Nanobody mutations at the surface of a bacterial ABM domain-containing protein

A phenylalanine stands out in this site, its broad ring set on a helix among glycines, alanines and charged side chains. It belongs to the target, a bacterial ABM domain-containing protein, and the binder is a nanobody (VHH). However believable they seem, the structures and binding effects described here are all computed, and none has been measured.

Target sequence: MVCILATLKVKKGKEELFEKIFVELSKNVREIEKGNIFYQISKDREIENTYIVMEQYIDQESVDAHGKSDHFRAAGAKLAECLDGAPVIKRLDSIS

Starting nanobody: QVQLVETGGGLVQPGGSLRLSCTASGFTDDYHQMHWVRQAPGKGLEWLSSILSGGALISYADSVKGRFTISRDNAKNTLYLQMNSLQPDDTAVYFCARERDLGGGSILYYWGQGTQVTVSS

The two are predicted to dock like this:
């Protein structure tokens, strides 16, 4: 299985809009993507304007499909005004 | 063999527009970010915009937000930068870059050769 850990910085004042868009995206991922096992966005307790997305997929093909999906592309276009710099994306192989 | 090739640069008058292209080949590619970065004469590298593979998760530097638009054509393995309202300060060599999947964090490992954009009357 493949895991993704993404760190997203959000522009000050854009948090509410970002959360609205990303919560809808999370719902679409869980409902549409058969290869997605887990998809959770969370706010960092200590670092302001910082969100972490924890993701798990059955295989690399499912990760690739997620990245190319229409619902992810649509959300990404809306998020452009919210993001403060490039996301940091860590890709992991599940031990179990 | 991995390759990134930028095209579409040139000379343009202030207020004008250009569309840059970056064609990727040789990647076994999947879940990765691509970036546009520029270097003005005598300056360091300036990150401009990023997009995740498949056209998702777009971000911009404040210096270009509202004027530049990043996009992707997955069928052609091509990244685009639409540049509008160009000003002399936008004069630079423009590069596309791709992250390598190393775990632990993203690092820009693959770079194109760059395309010159000159904004002058």
């Amino acid at each position: 299985m493949v895991c993704i850990l993404a760190t997203l910085k959000v522009k000050k004042g854009k948090e509410e809009l970002f959360e609205k868009i990303f919560v809808e995206l999370s719902k679409n991922v869980r409902e549409i993507e058969k290869g997605n096992i887990f998809y959770q966005i969370s706010k960092d307790r200590e670092i302001e304007n910082t969100y972490i997305v924890m993701e798990q997929y059955i295989d690399q093909e499912s990760v690739d499909a997620h990245g190319k999906s229409d619902h992810f592309r649509a959300a990404g276009a809306k998020l452009a005004e919210c993001l403060d710099g490039a996301p940091v994306i860590k890709r992991l192989d599940s031990i179990s | 063999q991995v390759q990134l090739v930028e095209t579409g640069g040139g000379l343009v008058q202030p207020g004008g527009s250009l569309r840059l292209s970056c064609t990727a080949s040789g990647f076994t590619d999947d879940y990765h970010q691509m970036h546009w970065v520029r270097q003005a004469p005598g300056k360091g590298l300036e990150w401009l915009s990023s997009i995740l593979s498949g056209g998702a998760l777009i971000s911009y530097a404040d210096s270009v937000k509202g004027r530049f638009t990043i996009s992707r054509d997955n069928a052609k393995n091509t990244l685009y930068l639409q540049m509008n309202s160009l000003q002399p300060d936008d004069t630079a060599v423009y590069f596309c870059a791709r992250e390598r999947d190393l775990g632990g964090g993203s690092i820009l490992y693959y770079w194109g050769q760059g395309t010159q954009v000159t904004v002058s009357s």

In the starting model, the nanobody's CDR2 loop covers that phenylalanine, target F72, and nearby nonpolar residues. CDR1 meets the target helix around V63, and binder D101 in CDR3 forms a salt bridge with target R91. Each step mutates the best design so far.

Step 1 is D30N/A56L. Binder D30 lies against target D64, a like charge, while binder A56 rests on target F72. The pair is predicted to impair binding and is dropped. No reliable pose emerges. Leucine may be too large for the space beside the ring, but its effect cannot be separated from that of removing the charge.

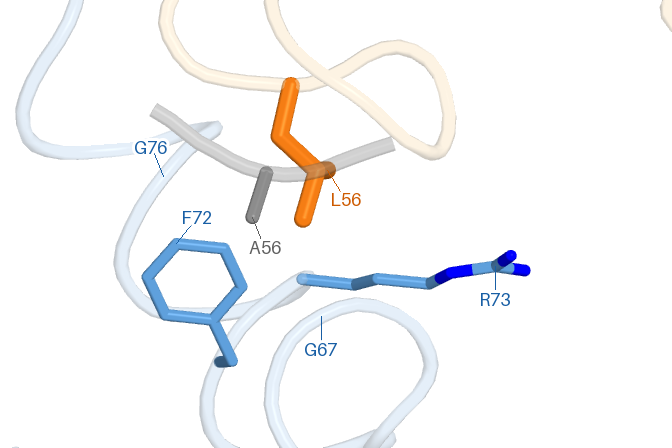
A56L near target G67, F72, R73 and G76, with the old side chain in gray, the new one in orange and target residues in blue. Only one of the repeated predictions is pictured each time, with dashes for its possible hydrogen bonds; some don't hold up in repeat predictions, and the text doesn't count them.

Step 2, L57V, shortens a CDR2 leucine that contacts target L83 and P87. The mutation is computed to be unfavorable, so leucine stays. The variant cannot be placed on the target with confidence. Valine branches close to the backbone and may lack the reach to fill this nonpolar patch.

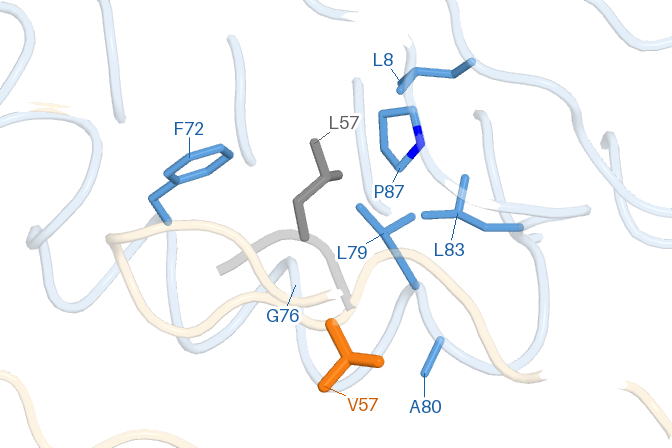
L57V overlaid on the earlier pose, with target F72, L79, L83 and P87.

Step 3 combines S50F/L52I in CDR2, where S50 grazes target A86 and L52 lies against target F72 and I89. Predicted binding is essentially unchanged, and neither mutation is kept. The new phenylalanine reaches target L83, A86 and P87, while the isoleucine holds F72 but loses I89. The gain at one position may offset the loss at the other.

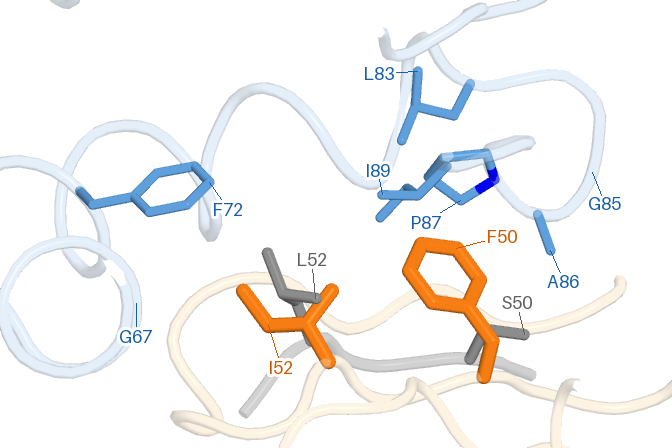
S50F/L52I with target F72, L83, A86, P87 and I89.

In step 4, A56G/I58L removes the methyl group resting on target F72 and reshapes the side chain touching target A80. This is predicted to improve binding, and both mutations are carried forward. Binder G56 now skims target F72, R73, A75, G76 and L79, while binder L58 contacts both G76 and A80 of the target. CDR2 may fit more closely against the helix, though this step alone cannot credit either mutation.

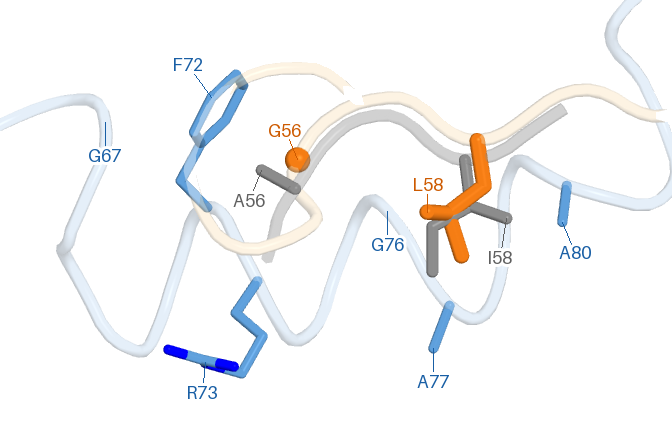
A56G/I58L with target F72, R73, G76 and A80.

Step 5, R100Y, replaces a CDR3 arginine that has no lasting contact with the target. It is computed to be strongly unfavorable and is discarded. The model finds no dependable pose, and the contacts offer no explanation. The arginine might help shape its own loop.

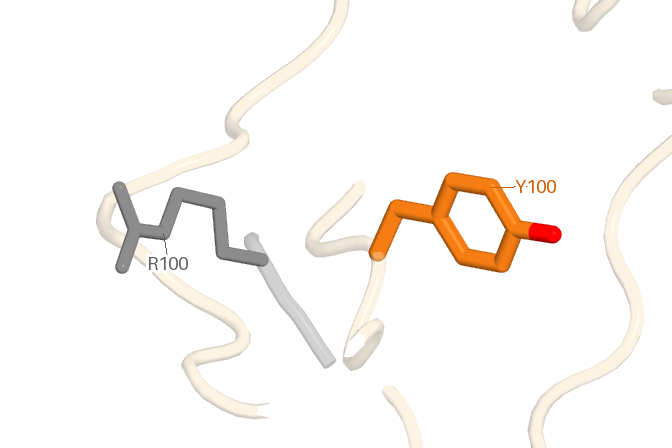
R100Y overlaid on the earlier pose, with no target residue near enough to draw.

Step 6, L102D, puts a negative charge in place of a CDR3 leucine that also lacks a steady partner on the target. The prediction is that it probably impairs binding, so leucine is retained. Aspartate finds no partner either. Elsewhere, binder S59, Y60 and K65 gain contacts with target L83, A80 and E81, respectively, which does not account for the likely loss.

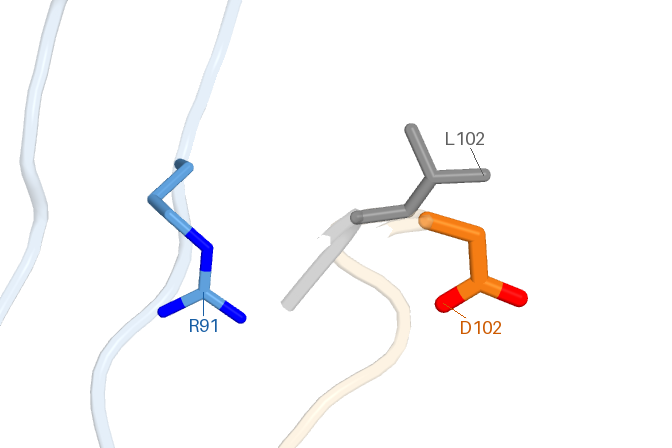
L102D with target R91.

Step 7 is I107T, exchanging a CDR3 isoleucine with no persistent target contact for a smaller, polar residue. The mutation is computed to be favorable and joins the best design so far. Threonine makes no steady contact of its own, while binder D30 settles against target D64 and binder Y31 loses target H66. These shifts give no clear cause, although a less hydrophobic side chain might suit the loop's conformation.

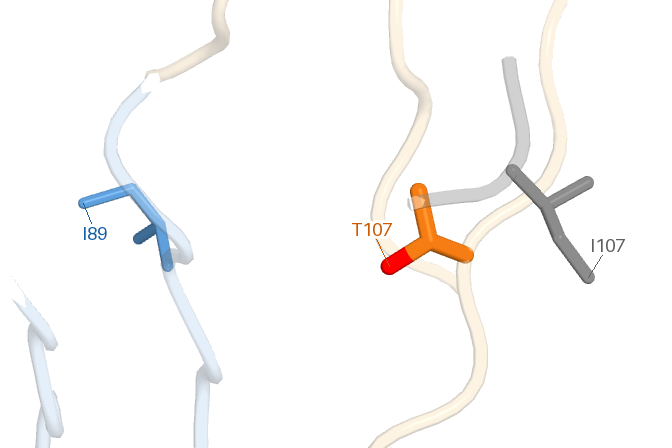
I107T with target I89, the old binder overlaid on the new pose.

Step 8, G104Y, adds an aromatic ring at a CDR3 glycine that does not steadily engage the target. It is predicted to impair binding severely and is not kept. No trustworthy pose results. The loop may need glycine's backbone freedom, or it may have no room for a ring.

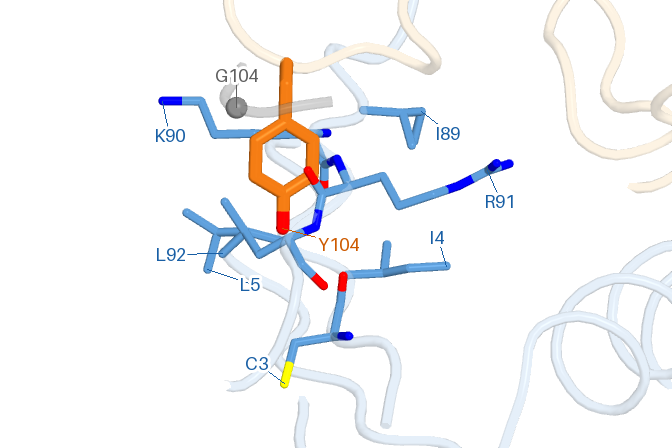
G104Y overlaid on the earlier pose, with target I4, I89, K90 and R91.

Step 9 turns to CDR1 with Y31D. The tyrosine lies against target I4, V63 and G67 and has a backbone hydrogen bond with target R91. The change is computed to be highly unfavorable, and tyrosine stays. Aspartate keeps the hydrogen bond but loses the packing, and binder D30 and S53 also lose packing against the target. A short, charged side chain is presumably a poor cover for this nonpolar surface.

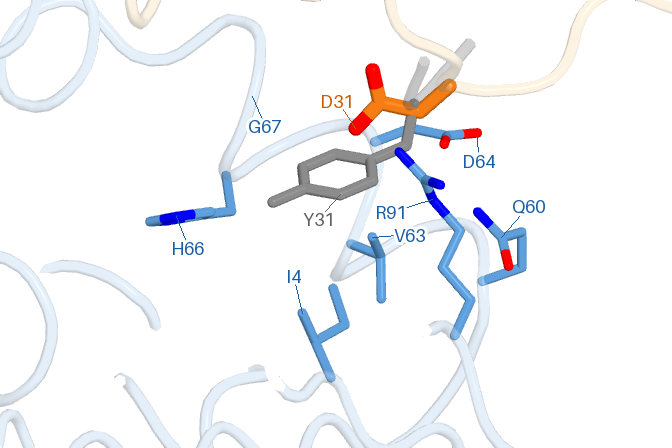
Y31D with target I4, V63, G67 and R91.

Step 10 is G56Y. In the best design so far, this glycine shares a backbone-to-backbone hydrogen bond with target G76. Tyrosine is predicted to impair binding greatly and is set aside. The variant has no convincing pose, plausibly because two backbones this close leave no space for a ring.

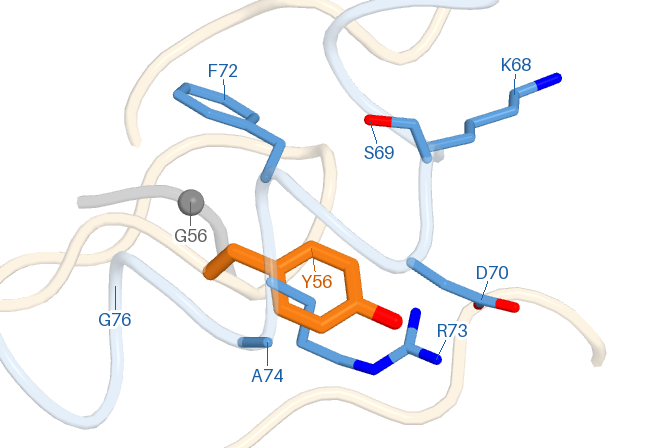
G56Y overlaid on the earlier pose, with target K68, F72, R73 and G76.

Step 11, Y31H, substitutes a smaller, more polar ring for the tyrosine covering target I4, V63 and G67. Computed to be very unfavorable, it is dropped. Histidine touches target V63 and R91 but misses I4 and G67, and binder G54 and G56 lose their backbone hydrogen bonds to target G67 and G76. Together with Y31D, this suggests that the position needs tyrosine's size and nonpolar area, which may also help seat CDR2.

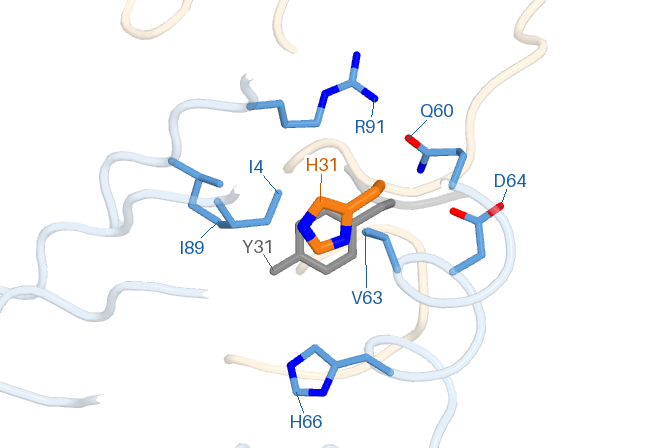
Y31H with target I4, V63, H66 and R91.

Step 12, G56V, places a compact, branched side chain on the glycine bonded to the backbone of target G76. The mutation is predicted to impair binding sharply, so glycine remains. Valine contacts target F72, R73 and G76, but the hydrogen bond disappears and binder W47 comes away from target G85 and A86. The side chain seems to act as a wedge, gaining local contact at the expense of the wider fit. That reading also agrees with the leucine and tyrosine variants.

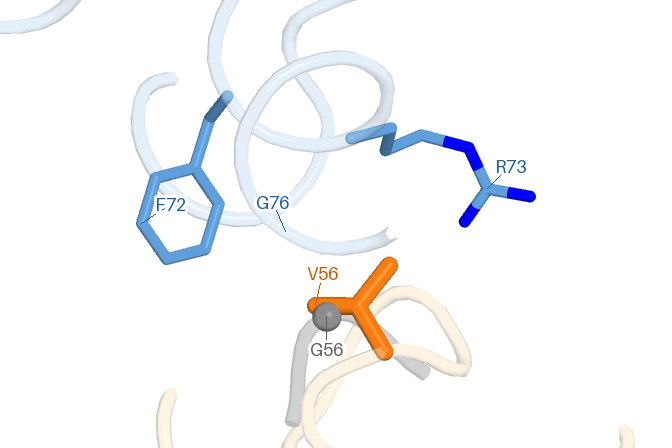
G56V with target F72, R73 and G76, the old binder overlaid on the new pose.

Step 13, G54Y, puts a ring on another CDR2 glycine, whose backbone bonds to that of target G67. It is predicted to improve binding and is carried forward. Tyrosine lies against target K68, and the backbone hydrogen bond is now with target R73. In CDR1, D30 gains a backbone hydrogen bond to target D64, and Y31 trades target G67 for H66. This position apparently has room for a ring, and the long hydrocarbon stem of a lysine is a plausible surface for it to rest on.

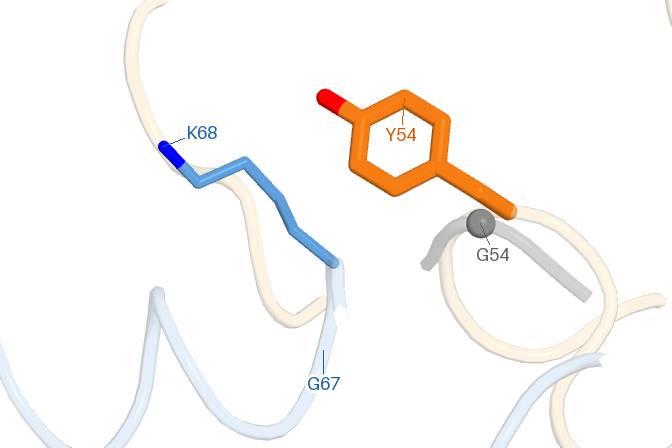
G54Y with target G67 and K68.

Step 14, L58I, restores the starting residue where leucine spans target G76 and A80. The swap is computed to be about neutral, and leucine is left in place. Isoleucine touches only target A80, so the contact with G76 appears to matter little. This points to A56G as the more useful half of step 4, although the surrounding design has since changed.

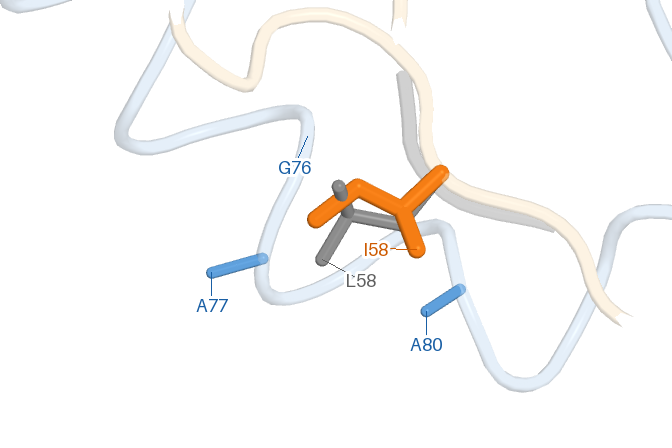
L58I with target G76, A77 and A80.

Step 15, L58Y, enlarges the same side chain over target G76 and A80. This mutation is computed to be unfavorable and is not adopted. Tyrosine shifts to target A77 and A80. Binder Y31, Q33 and L52 gain contacts, while binder D30 stops packing against target D64. This stretch of small helical residues may accommodate an aliphatic side chain more easily than a long, rigid one.

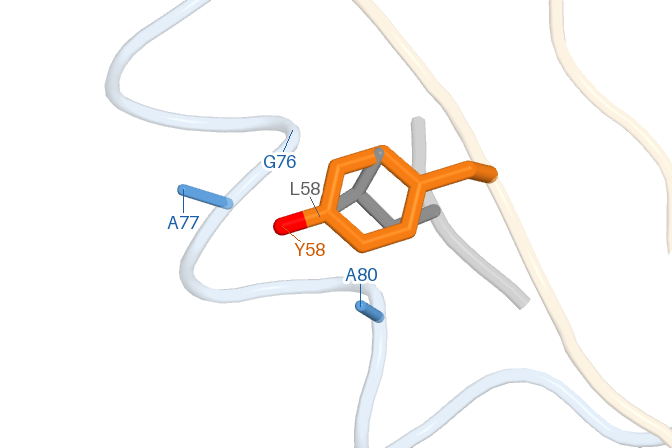
L58Y with target G76, A77 and A80.

Step 16 is S53P, at a CDR2 serine that sits against target G67. Proline is predicted to impair binding by a wide margin, and serine stays. The new residue only brushes target G67. Binder Y54 picks up target D64 and G67, while binder D30 loses its hold on D64. Proline restricts the backbone and has no amide hydrogen, so it may bend the loop and displace neighboring CDR1.

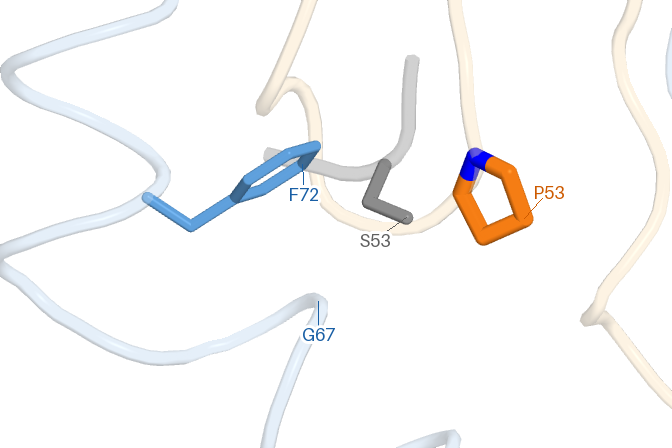
S53P with target G67 and F72.

Step 17 pairs L57T/T107D. By now binder L57 nestles among target F72, L83 and P87, and binder T107 lightly touches target R91. The combination is computed to be strongly unfavorable, and both mutations are discarded. No reliable pose is found. A short, polar residue at position 57 would be expected to fill the patch poorly, in line with L57V, but the aspartate could also contribute.

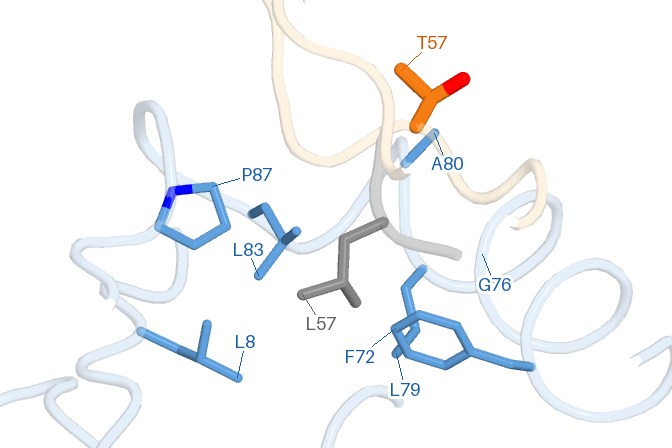
L57T overlaid on the earlier pose, with target F72, L79, L83 and P87.

Step 18, S50D, introduces a charge at the serine that just reaches target A86. It is predicted to impair binding heavily and is left out. The model cannot settle on a bound arrangement. Since phenylalanine was tolerated here alongside L52I, the likelier problem is charge rather than size: a carboxylate is costly to bury beside nonpolar residues.

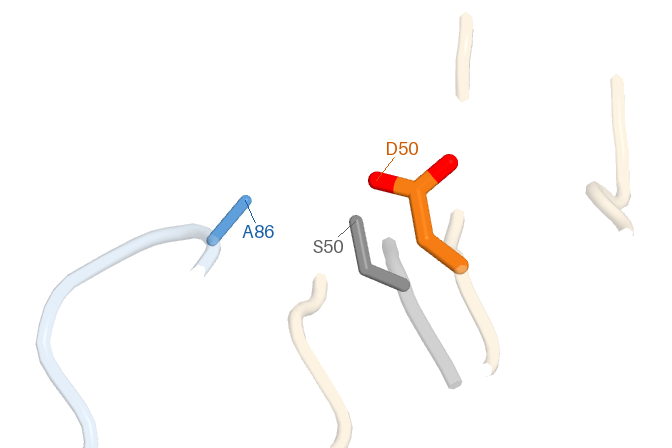
S50D overlaid on the earlier pose, with target A86.

Step 19 is G55H/L58Y. Binder G55 skims target F72, R73, G76 and A77, and binder L58 rests on target G76 and A80. The pair is computed to be highly unfavorable and is not kept. It yields no dependable pose. L58Y alone was already a predicted loss, and the larger one here suggests that histidine crowds the helix.

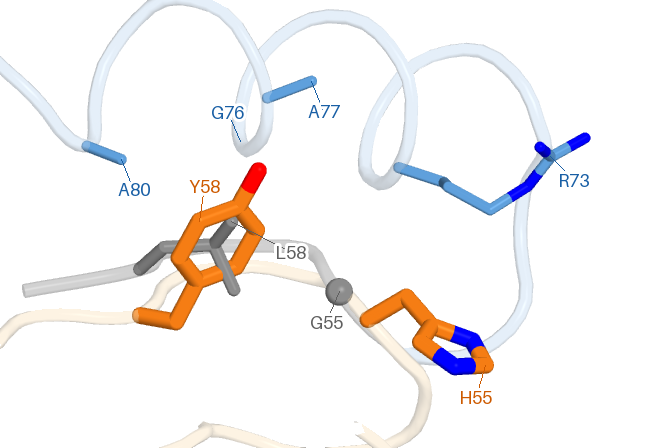
G55H/L58Y overlaid on the earlier pose, with target R73, G76, A77 and A80.

The best design overall carries G54Y/A56G/I58L/I107T. It is predicted to bind far better than the starting nanobody, with moderate confidence in the modelled interface.

Final nanobody: QVQLVETGGGLVQPGGSLRLSCTASGFTDDYHQMHWVRQAPGKGLEWLSSILSYGGLLSYADSVKGRFTISRDNAKNTLYLQMNSLQPDDTAVYFCARERDLGGGSTLYYWGQGTQVTVSS

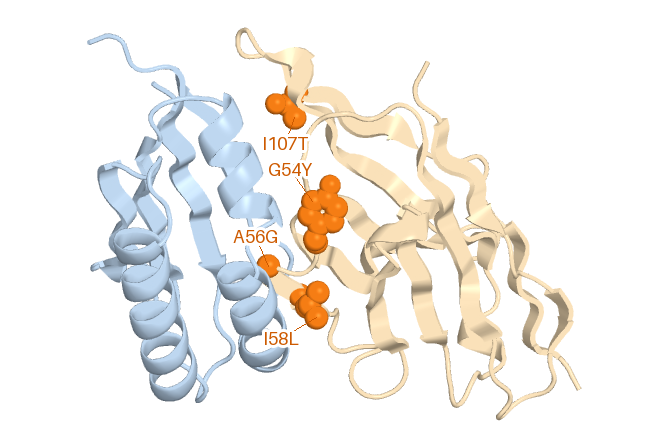
The whole final complex, with the target in pale blue, the binder in pale orange and the side chains that differ from the start as orange spheres.

The predictions favor a binder whose CDR2 lies close along the target helix bearing F72 and G76. That calls for glycine at binder position 56, and probably at 55, with serine preferred to proline at 53. Larger side chains belong around this close approach: tyrosine at 54 against target K68, leucine at 57 among target F72, L83 and P87, and leucine or isoleucine at 58 over target A80. In CDR1, tyrosine is favored at 31 to cover target I4, V63 and H66. The final model also has binder W47 on target G85 and A86, and salt bridges from binder E99 and D101 to target R91 and from binder D62 to target K11, though no step tests these positions.

The predictions argue against bulk at binder position 56, shorter or more polar residues at 31 and 57, tyrosine at 58 and aspartate at 50. They also favor care in CDR3, even where it has no steady target contact: threonine is preferred to isoleucine at 107, while R100, G104 and probably L102 are better retained than given the replacements tried here.